The target was a CENP-V/GFA domain-containing protein from Chaetothyriales, possibly a single domain of it: MSAESPISPTGSKPKSQVYEGGCHCGAVKYTVKISPPIEEGPVTSCNCSICHINGYLMVYPLDSNITWQSGFDGMTKYSFGQKRVMHSFCPKCGTAIGCKSGDPNFFADNRAINVRTLQGVDLDKLKLRKVNGRAS

The starting binder was a 118-residue nanobody: QVQLQESGGGLVQAGGSLRLSCAASAALDEFNIMGWYRQAPGKERAAAAAALFDGRTTAADSVKGRFTISRDNAKNTVYLQMNSLKPEDTAVYYCAAVIHFARGHIYWGQGTQVTVSS

This is the structural model for those sequences.
Amino acid sequence: MSAESPISPTGSKPKSQVYEGGCHCGAVKYTVKISPPIEEGPVTSCNCSICHINGYLMVYPLDSNITWQSGFDGMTKYSFGQKRVMHSFCPKCGTAIGCKSGDPNFFADNRAINVRTLQGVDLDKLKLRKVNGRAS
Amino acid sequence: QVQLQESGGGLVQAGGSLRLSCAASAALDEFNIMGWYRQAPGKERAAAAAALFDGRTTAADSVKGRFTISRDNAKNTVYLQMNSLKPEDTAVYYCAAVIHFARGHIYWGQGTQVTVSS
């Protein structure tokens, strides 16, 4: 399903900010344009096992707003359950980068990015949106 | 357990409108994604329109500009406004909810039939 047009949560055209990100060892590097800036919008914190174990704090940019500078093709992949979503890790240091739908009918134009992999983000100032994935 | 109950389906003439409702057993802000899928006779279930928790929406090319998703948080209800209906919109429409994207699990309603006569 193609995205029709991204619209801000507030119905206005919010500011955007470009962030640099990557794994600890440097083998995976990317930039991503996020709107609104991460510190101004909600960041999802889910308590389900995959999010807890991987340490995910997530935002959901369009995949087209991500530029992979190195390491994209070599990332280790993992899926489970219905195998709709593929999780990606640096193959060298194991950093959990995020996940992407492989189902064309399930938000295939977006990629979930682990905010912990971004530079310059103060995690203590994030506006967390807590989600109870374990209860499901 | 998440339970979803659709209503508002029926028979309508081409060019007409229908509004589908989906009542959720939980507050809508507990879901990353809510949306509507449809399954036409002889076809696979496919996404029609969906919304992320942050207000971003997406729609299939075939319904773009005609279908609008909205919500009423007080009633835990999501709506699909379907305008300018065409015979090819005939399908069973399913409400869908996703607690979190990373798990990839979709909760489904029972479905409601929409039939568009020419």
């Amino acid at each position: 399903m193609s995205a029709e047009s991204p619209i801000s949560p507030t119905g206005s055209k919010p500011k955007s900010q470009v962030y640099e990100g990557g794994c600890h060892c440097g083998a995976v590097k990317y930039t991503v344009k996020i709107s609104p800036p991460i510190e101004e919008g909600p960041v999802t914190s889910c308590n389900c096992s995959i999010c807890h174990i991987n340490g995910y704090l997530m935002v959901y940019p369009l995949d087209s707003n991500i530029t992979w500078q190195s390491g994209f093709d070599g990332m280790t992949k993992y899926s489970f359950g219905q195998k709709r979503v593929m999780h990606s890790f640096c193959p060298k240091c194991g950093t959990a980068i995020g996940c992407k739908s492989g189902d064309p009918n399930f938000f295939a134009d977006n990629r979930a990015i682990n905010v912990r992999t971004l530079q310059g983000v103060d995690l203590d100032k994030l506006k967390l949106r807590k989600v109870n994935g374990r209860a499901s | 357990q998440v339970q979803l109950q659709e209503s508002g389906g029926g028979l309508v003439q081409a060019g007409g409108s229908l509004r589908l409702s989906c009542a959720a057993s939980a507050a809508l802000d507990e879901f990353n994604i809510m949306g509507w899928y449809r399954q036409a006779p002889g076809k696979e279930r496919a996404a029609a329109a969906a919304a992320l928790f942050d207000g971003r929406t997406t729609a299939a090319d075939s319904v773009k500009g005609r279908f609008t998703i909205s919500r009423d948080n007080a009633k835990n209800t999501v709506y699909l406004q379907m305008n300018s209906l065409k015979p090819e919109d005939t399908a069973v429409y399913y409400c869908a909810a996703v607690i979190h994207f990373a798990r990839g699990h979709i909760y489904w309603g029972q479905g409601t039939q929409v039939t568009v006569s020419s």

Both chains are numbered sequentially, without an antibody numbering scheme. The site combined aromatic loop residues of the target (Tyr60, Phe106 and Phe107) with strand residues such as Cys46, His87 and Cys99, along with Arg84 and Arg129. All three of the nanobody's binding loops, CDR1 to CDR3, made contact, as did part of its framework. Every structure and every change in binding described here was computed, not measured.

## Step 1: Arg56→Gln

Binder Arg56, in CDR2, lay against target Tyr60 and hydrogen-bonded to its backbone. With glutamine there, predicted affinity was higher, and this became the working design. Gln56 kept the backbone bond and added one to target Asn110, suggesting that a shorter, neutral amide suited these polar partners. The binder also gained contacts with target Glu4 and Ile7.

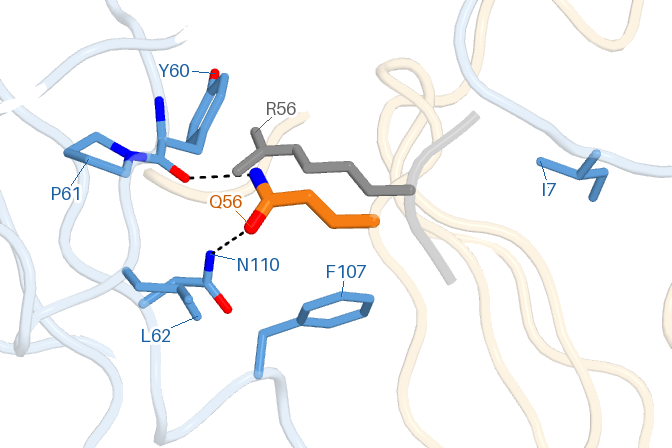
Arg56→Gln near target Tyr60 and Asn110, with the old side chain gray, the new one orange and target residues blue. In every panel, a dashed line is a polar contact in that particular model; the text follows the consensus of the predictions, so the two can differ.

## Step 2: Gly55→Lys and Phe101→Thr

Binder Gly55 only grazed target Ser8 and Pro9, while Phe101, in CDR3, sat among target Tyr60, Val85, Cys99, Phe106 and Ala112. The pair brought a large predicted loss and was discarded. Lys55 found no steady partner, and Thr101 reached only target Tyr60 and Phe107. Threonine probably left a largely hydrophobic pocket underfilled, though the lysine may have contributed.

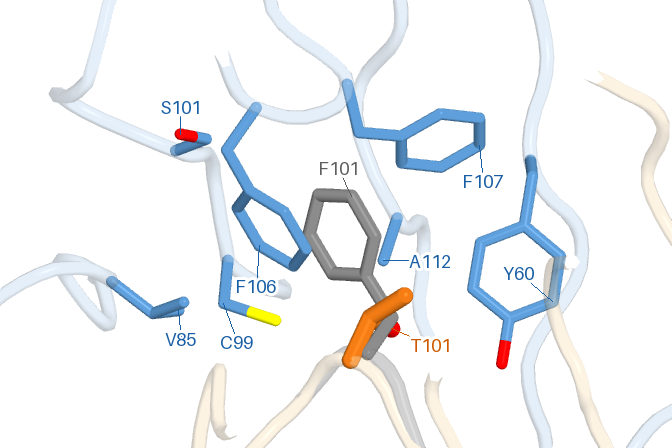
Phe101→Thr among target Tyr60, Val85, Cys99, Phe106 and Ala112.

## Step 3: Ile33→Tyr

In CDR1, binder Ile33 rested against target Phe106 and Phe107. The tyrosine variant came out far behind in the prediction and was dropped. Tyr33 touched only target Phe107, and its long ring presumably fitted beside the phenylalanines less well than compact, branched isoleucine.

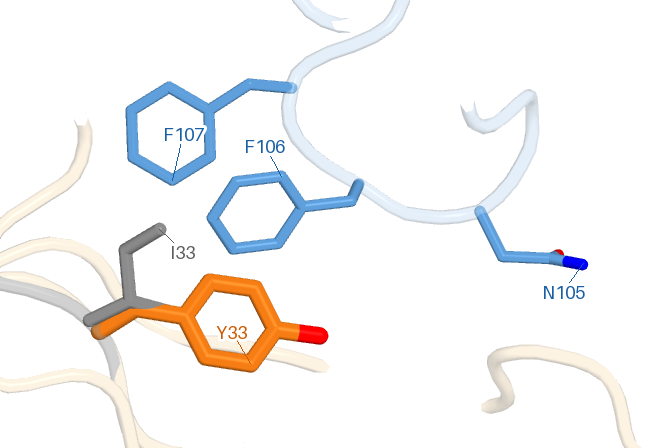
Ile33→Tyr beside target Phe106 and Phe107.

## Step 4: Phe101→Leu and Ala102→Gly

Binder Phe101 occupied its pocket between target Tyr60 and Ala112, and Ala102 touched target Tyr56 while its backbone bonded to target His87. The predicted effect was negative, so neither mutation was kept. Leu101 contacted only Tyr60, and Gly102 held the backbone bond but lost Tyr56. Both removed nonpolar surface, a likely cause of the loss.

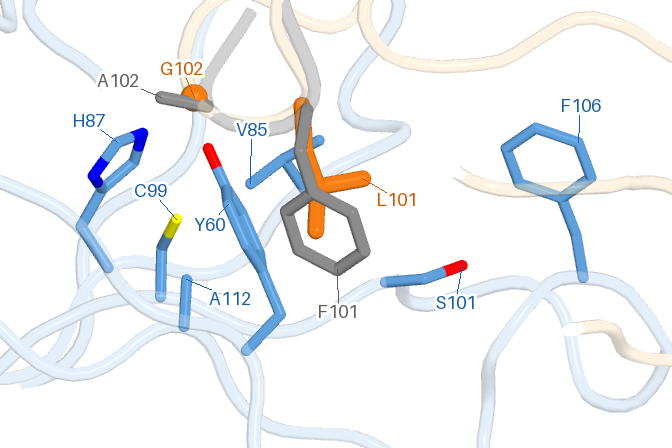
Phe101→Leu and Ala102→Gly near target Tyr60, His87 and Ala112.

## Step 5: Thr57→Met and His100→Asp

Binder Thr57 brushed target Phe107. His100 touched target Cys46, Cys51 and Val131 and hydrogen-bonded to target Tyr60. Together the mutations gave a predicted gain, and both entered the working design. Met57 reached target Ser8, while Asp100 retained only Cys46. These contacts did not readily explain the gain, and neither mutation was tested alone.

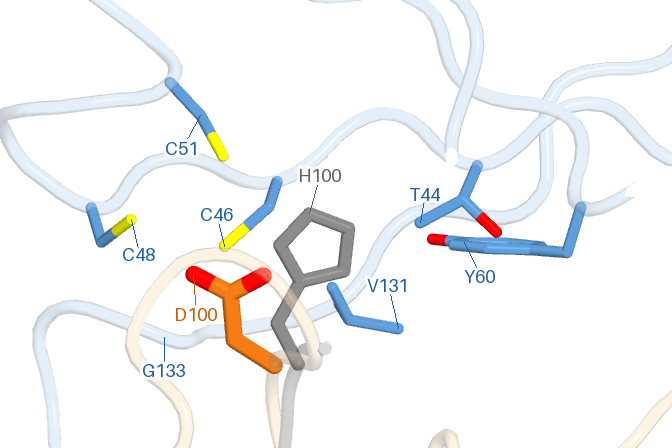
His100→Asp near target Cys46, Cys51, Tyr60 and Val131.

## Step 6: Phe53→Gln

The ring of binder Phe53, in CDR2, lay against target Pro42, Tyr60 and Arg129. Predicted affinity was lower with glutamine, and phenylalanine stayed. Gln53 hydrogen-bonded to Arg129 but lost the proline and tyrosine. An added polar bond apparently could not replace a flat face pressed against those rings.

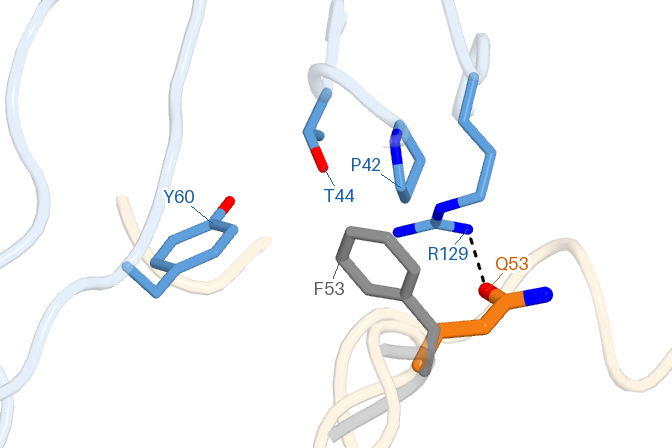
Phe53→Gln near target Pro42, Tyr60 and Arg129.

## Step 7: Asp29→Gly and Asp100→Tyr

Binder Asp29 bonded through its backbone to target Arg129, and Asp100 touched target Cys46. The predicted effect was strongly negative, and the pair was rejected. Gly29 preserved the backbone bond, and Tyr100 spread across target Cys46, Cys48, Cys51 and Gly133. Elsewhere, however, the binder lost contacts with target Asn105, Phe107 and Asn110. The bulky ring may have displaced the binder, or glycine may have loosened CDR1.

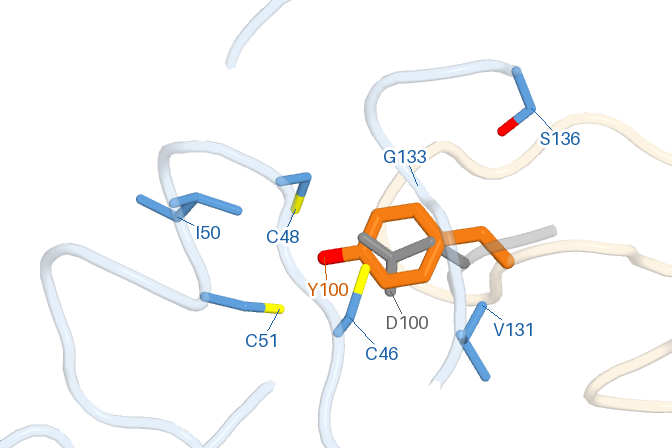
Asp100→Tyr beside target Cys46, Cys48, Cys51 and Gly133.

## Step 8: Ile33→Tyr and His105→Tyr

Binder Ile33 leaned on target Phe106 and Phe107, whereas His105, in CDR3, scarcely met target Gln82 and Arg84. This variant fell far behind in the prediction and was set aside. Tyr105 reached Gln82, and Tyr33 now touched both phenylalanines. Ile33→Tyr had been costly alone, so it was the likelier cause, perhaps through poor shape even with both contacts intact.

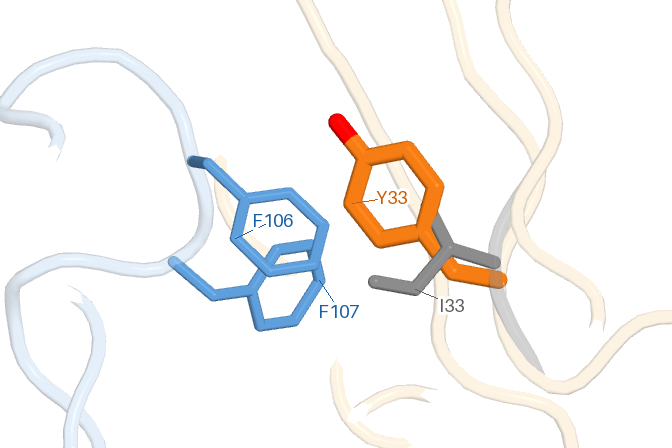
Ile33→Tyr next to target Phe106 and Phe107.

## Step 9: Gly55→Asn and Gly104→Leu

Binder Gly55 skimmed target Ile7, Ser8 and Pro9, and Gly104, in CDR3, offered only a backbone bond to target Arg84. The variant came out ahead in the prediction and became the working design. Asn55 settled against Ile7. Leu104 kept the backbone bond and added contact with target Arg84, Val85 and Phe106, although binder Phe101 lost touch with Phe106. Filling nonpolar space that glycine left open plausibly helped, but the credit belonged to the pair.

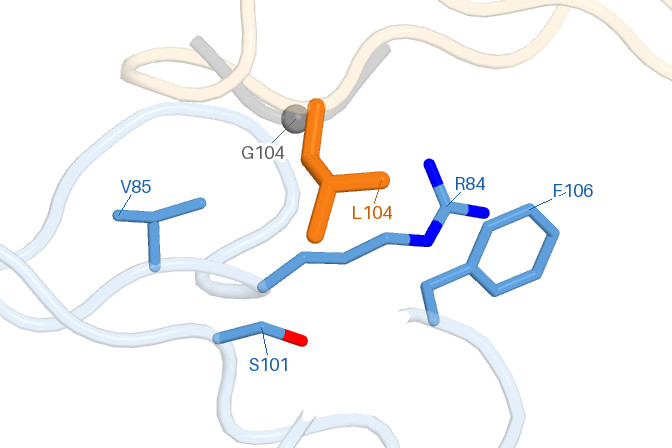
Gly104→Leu among target Arg84, Val85 and Phe106.

## Step 10: Leu52→Phe and Phe53→Glu

Binder Leu52 touched target Phe107, and Phe53 covered target Pro42, Tyr60 and Arg129. A large predicted loss followed, leaving the working design unchanged. Phe52 added target Tyr60 and Asn110. Glu53 bonded to target Thr44 and stayed beside Arg129, but formed no salt bridge. Like glutamine, it gave up Pro42 and Tyr60, which probably accounted for part of the loss.

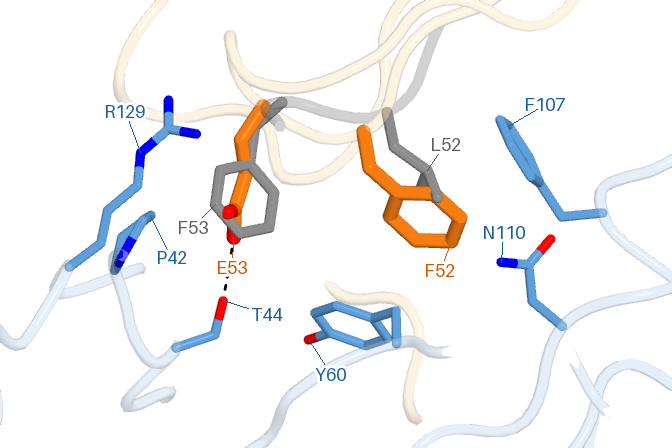
Leu52→Phe and Phe53→Glu near target Thr44, Tyr60, Phe107 and Arg129.

## Step 11: Phe31→Tyr and Phe101→Tyr

Binder Phe31 made a backbone bond to target Arg129, and Phe101 nestled among target Tyr60, Cys99, Lys100 and Ala112. Predicted affinity was much lower, and both phenylalanines were retained. Tyr101 bonded to the backbones of target Ser101, Phe107 and Asn110, but Tyr31 had no steady contact. The binder shifted, and its Asn32 lost bonds to target Tyr60 and Arg129. Accommodating either added hydroxyl may have forced that movement.

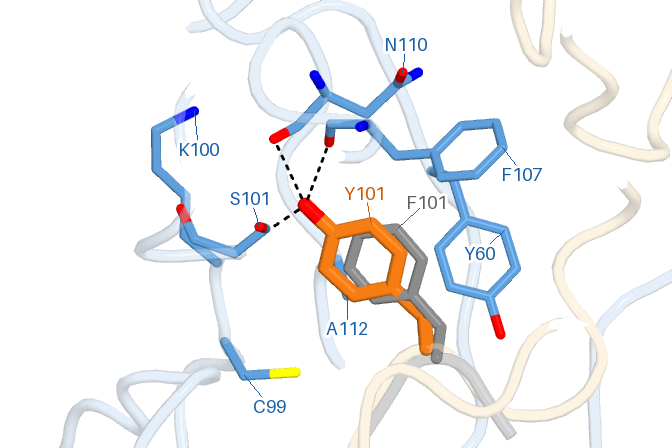
Phe101→Tyr among target Tyr60, Ser101, Phe107 and Asn110.

## Step 12: Leu52→Arg and Tyr107→Pro

Binder Leu52 rested on target Phe107, and binder Tyr107, at the end of CDR3, on target Ser136. The predicted effect was sharply negative, so the variant was abandoned. Arg52 traded Phe107 for the backbone of target Ser35, and Pro107 made no lasting contact. A charged side chain likely suited the aromatic patch poorly, and proline may also have distorted the loop.

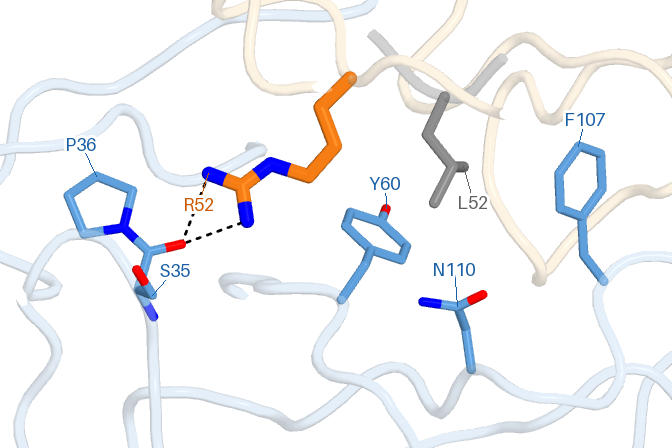
Leu52→Arg with target Ser35, Tyr60 and Phe107.

## Step 13: Phe31→Lys and Ile106→Ser

The backbone of binder Phe31 bonded to target Arg129, while binder Ile106 lay against target Arg84 and Phe106. The pair produced a steep predicted loss and was not kept. Lys31 hardly reached Arg129, Ser106 lost Arg84, and the binder moved, again breaking its Asn32 bonds. Tyrosine and lysine at position 31 both accompanied a shift, hinting that phenylalanine supported CDR1, though neither was tested alone.

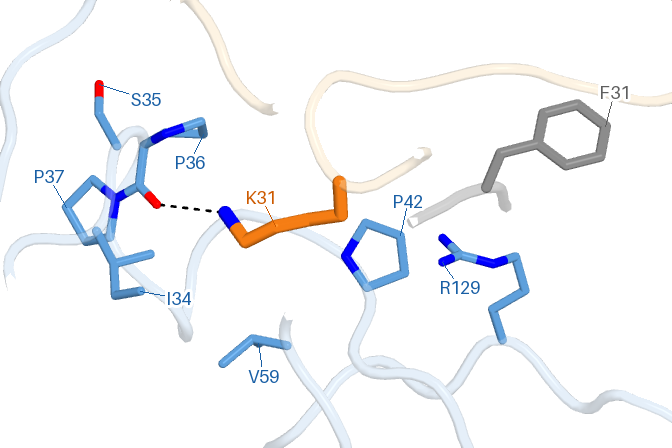
Phe31→Lys near target Pro42 and Arg129, with the old binder laid onto the new pose.

## Step 14: Thr58→Leu and Leu104→Gln

Binder Thr58 touched target Phe107, and Leu104 fitted against target Arg84, Val85 and Phe106. The variant ended far behind in the prediction and was discarded. Leu58 added target Ile7, Ser8 and Pro9. Gln104 bonded to target Ser101 and kept its backbone bond to Arg84, but no longer leaned against that residue. The binder shifted, possibly because of extra bulk at 58 or polarity at 104.

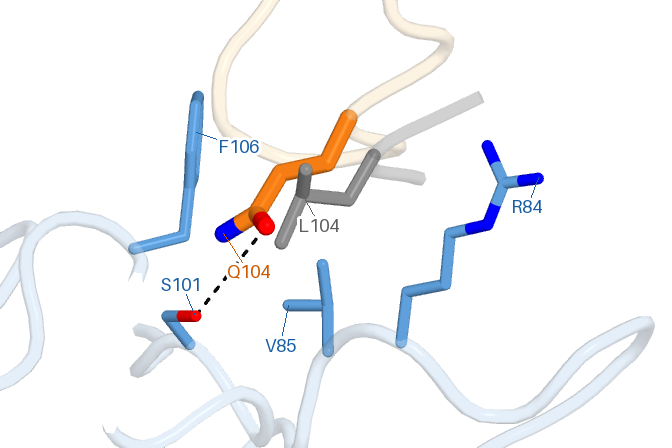
Leu104→Gln among target Arg84, Val85, Ser101 and Phe106.

## Step 15: Ala51→Ser and Arg103→Ala

Binder Ala51 touched target Ile7. Arg103 lay along target Cys48 and Phe80 and bonded to the backbones of target Gly133 and Ser136. Predicted affinity was essentially unchanged, and the working design stood. Ser51 still met Ile7, while Ala103 kept only Phe80. The arginine's bonds may have been worth little, perhaps because water could replace them, unless the serine offset their loss.

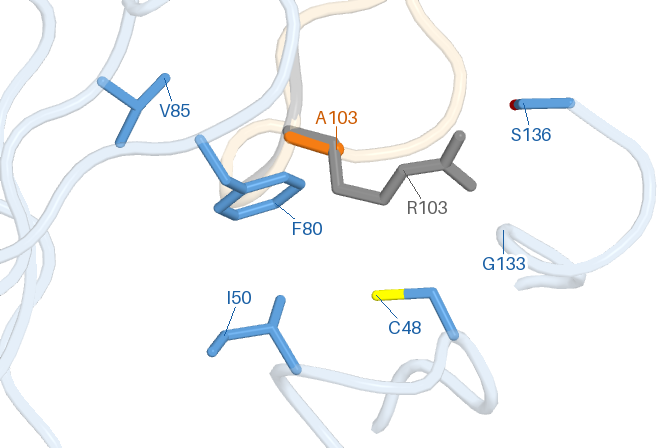
Arg103→Ala near target Cys48, Phe80, Gly133 and Ser136.

## The resulting design

The best design came from step 9 and carried Gly55→Asn, Arg56→Gln, Thr57→Met, His100→Asp and Gly104→Leu: QVQLQESGGGLVQAGGSLRLSCAASAALDEFNIMGWYRQAPGKERAAAAAALFDNQMTAADSVKGRFTISRDNAKNTVYLQMNSLKPEDTAVYYCAAVIDFARLHIYWGQGTQVTVSS

It came out far ahead of the start in the prediction, with a confidently modelled interface. Its framework residues 69 to 72 also ran alongside the target's N-terminal segment.

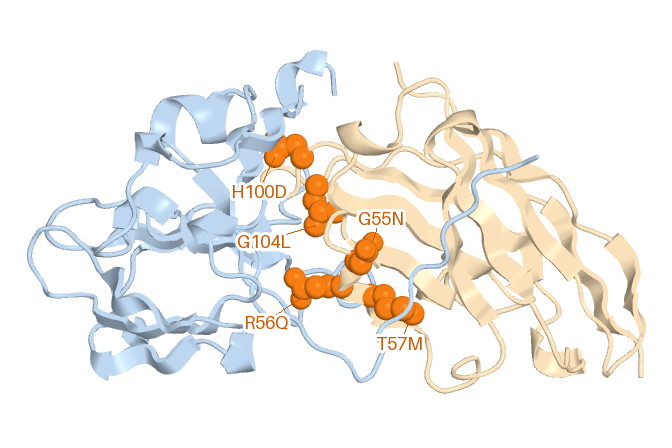
The final complex, with the target pale blue, the binder pale orange and side chains that differ from the start as orange spheres.

The predictions favored a binder that covered target Tyr60, Phe106 and Phe107 with well-fitted nonpolar side chains. On the binder, that meant compact isoleucine at 33, phenylalanine at 53 and a neutral amide at 56 to bond with target Tyr60 and Asn110. Paired mutations gave less direct support for phenylalanine at 31 and 101, leucine at 52 and 104, small aspartate at 100, and Asn55 and Met57 against target Ile7. Binder position 103 appeared tolerant.

The predictions disfavored tyrosine at binder position 33, polar replacements at 53, and variants that shrank 101 or shifted the binder's pose. Extra contacts or hydrogen bonds at one position were no guarantee of a predicted gain when the surrounding interface gave way.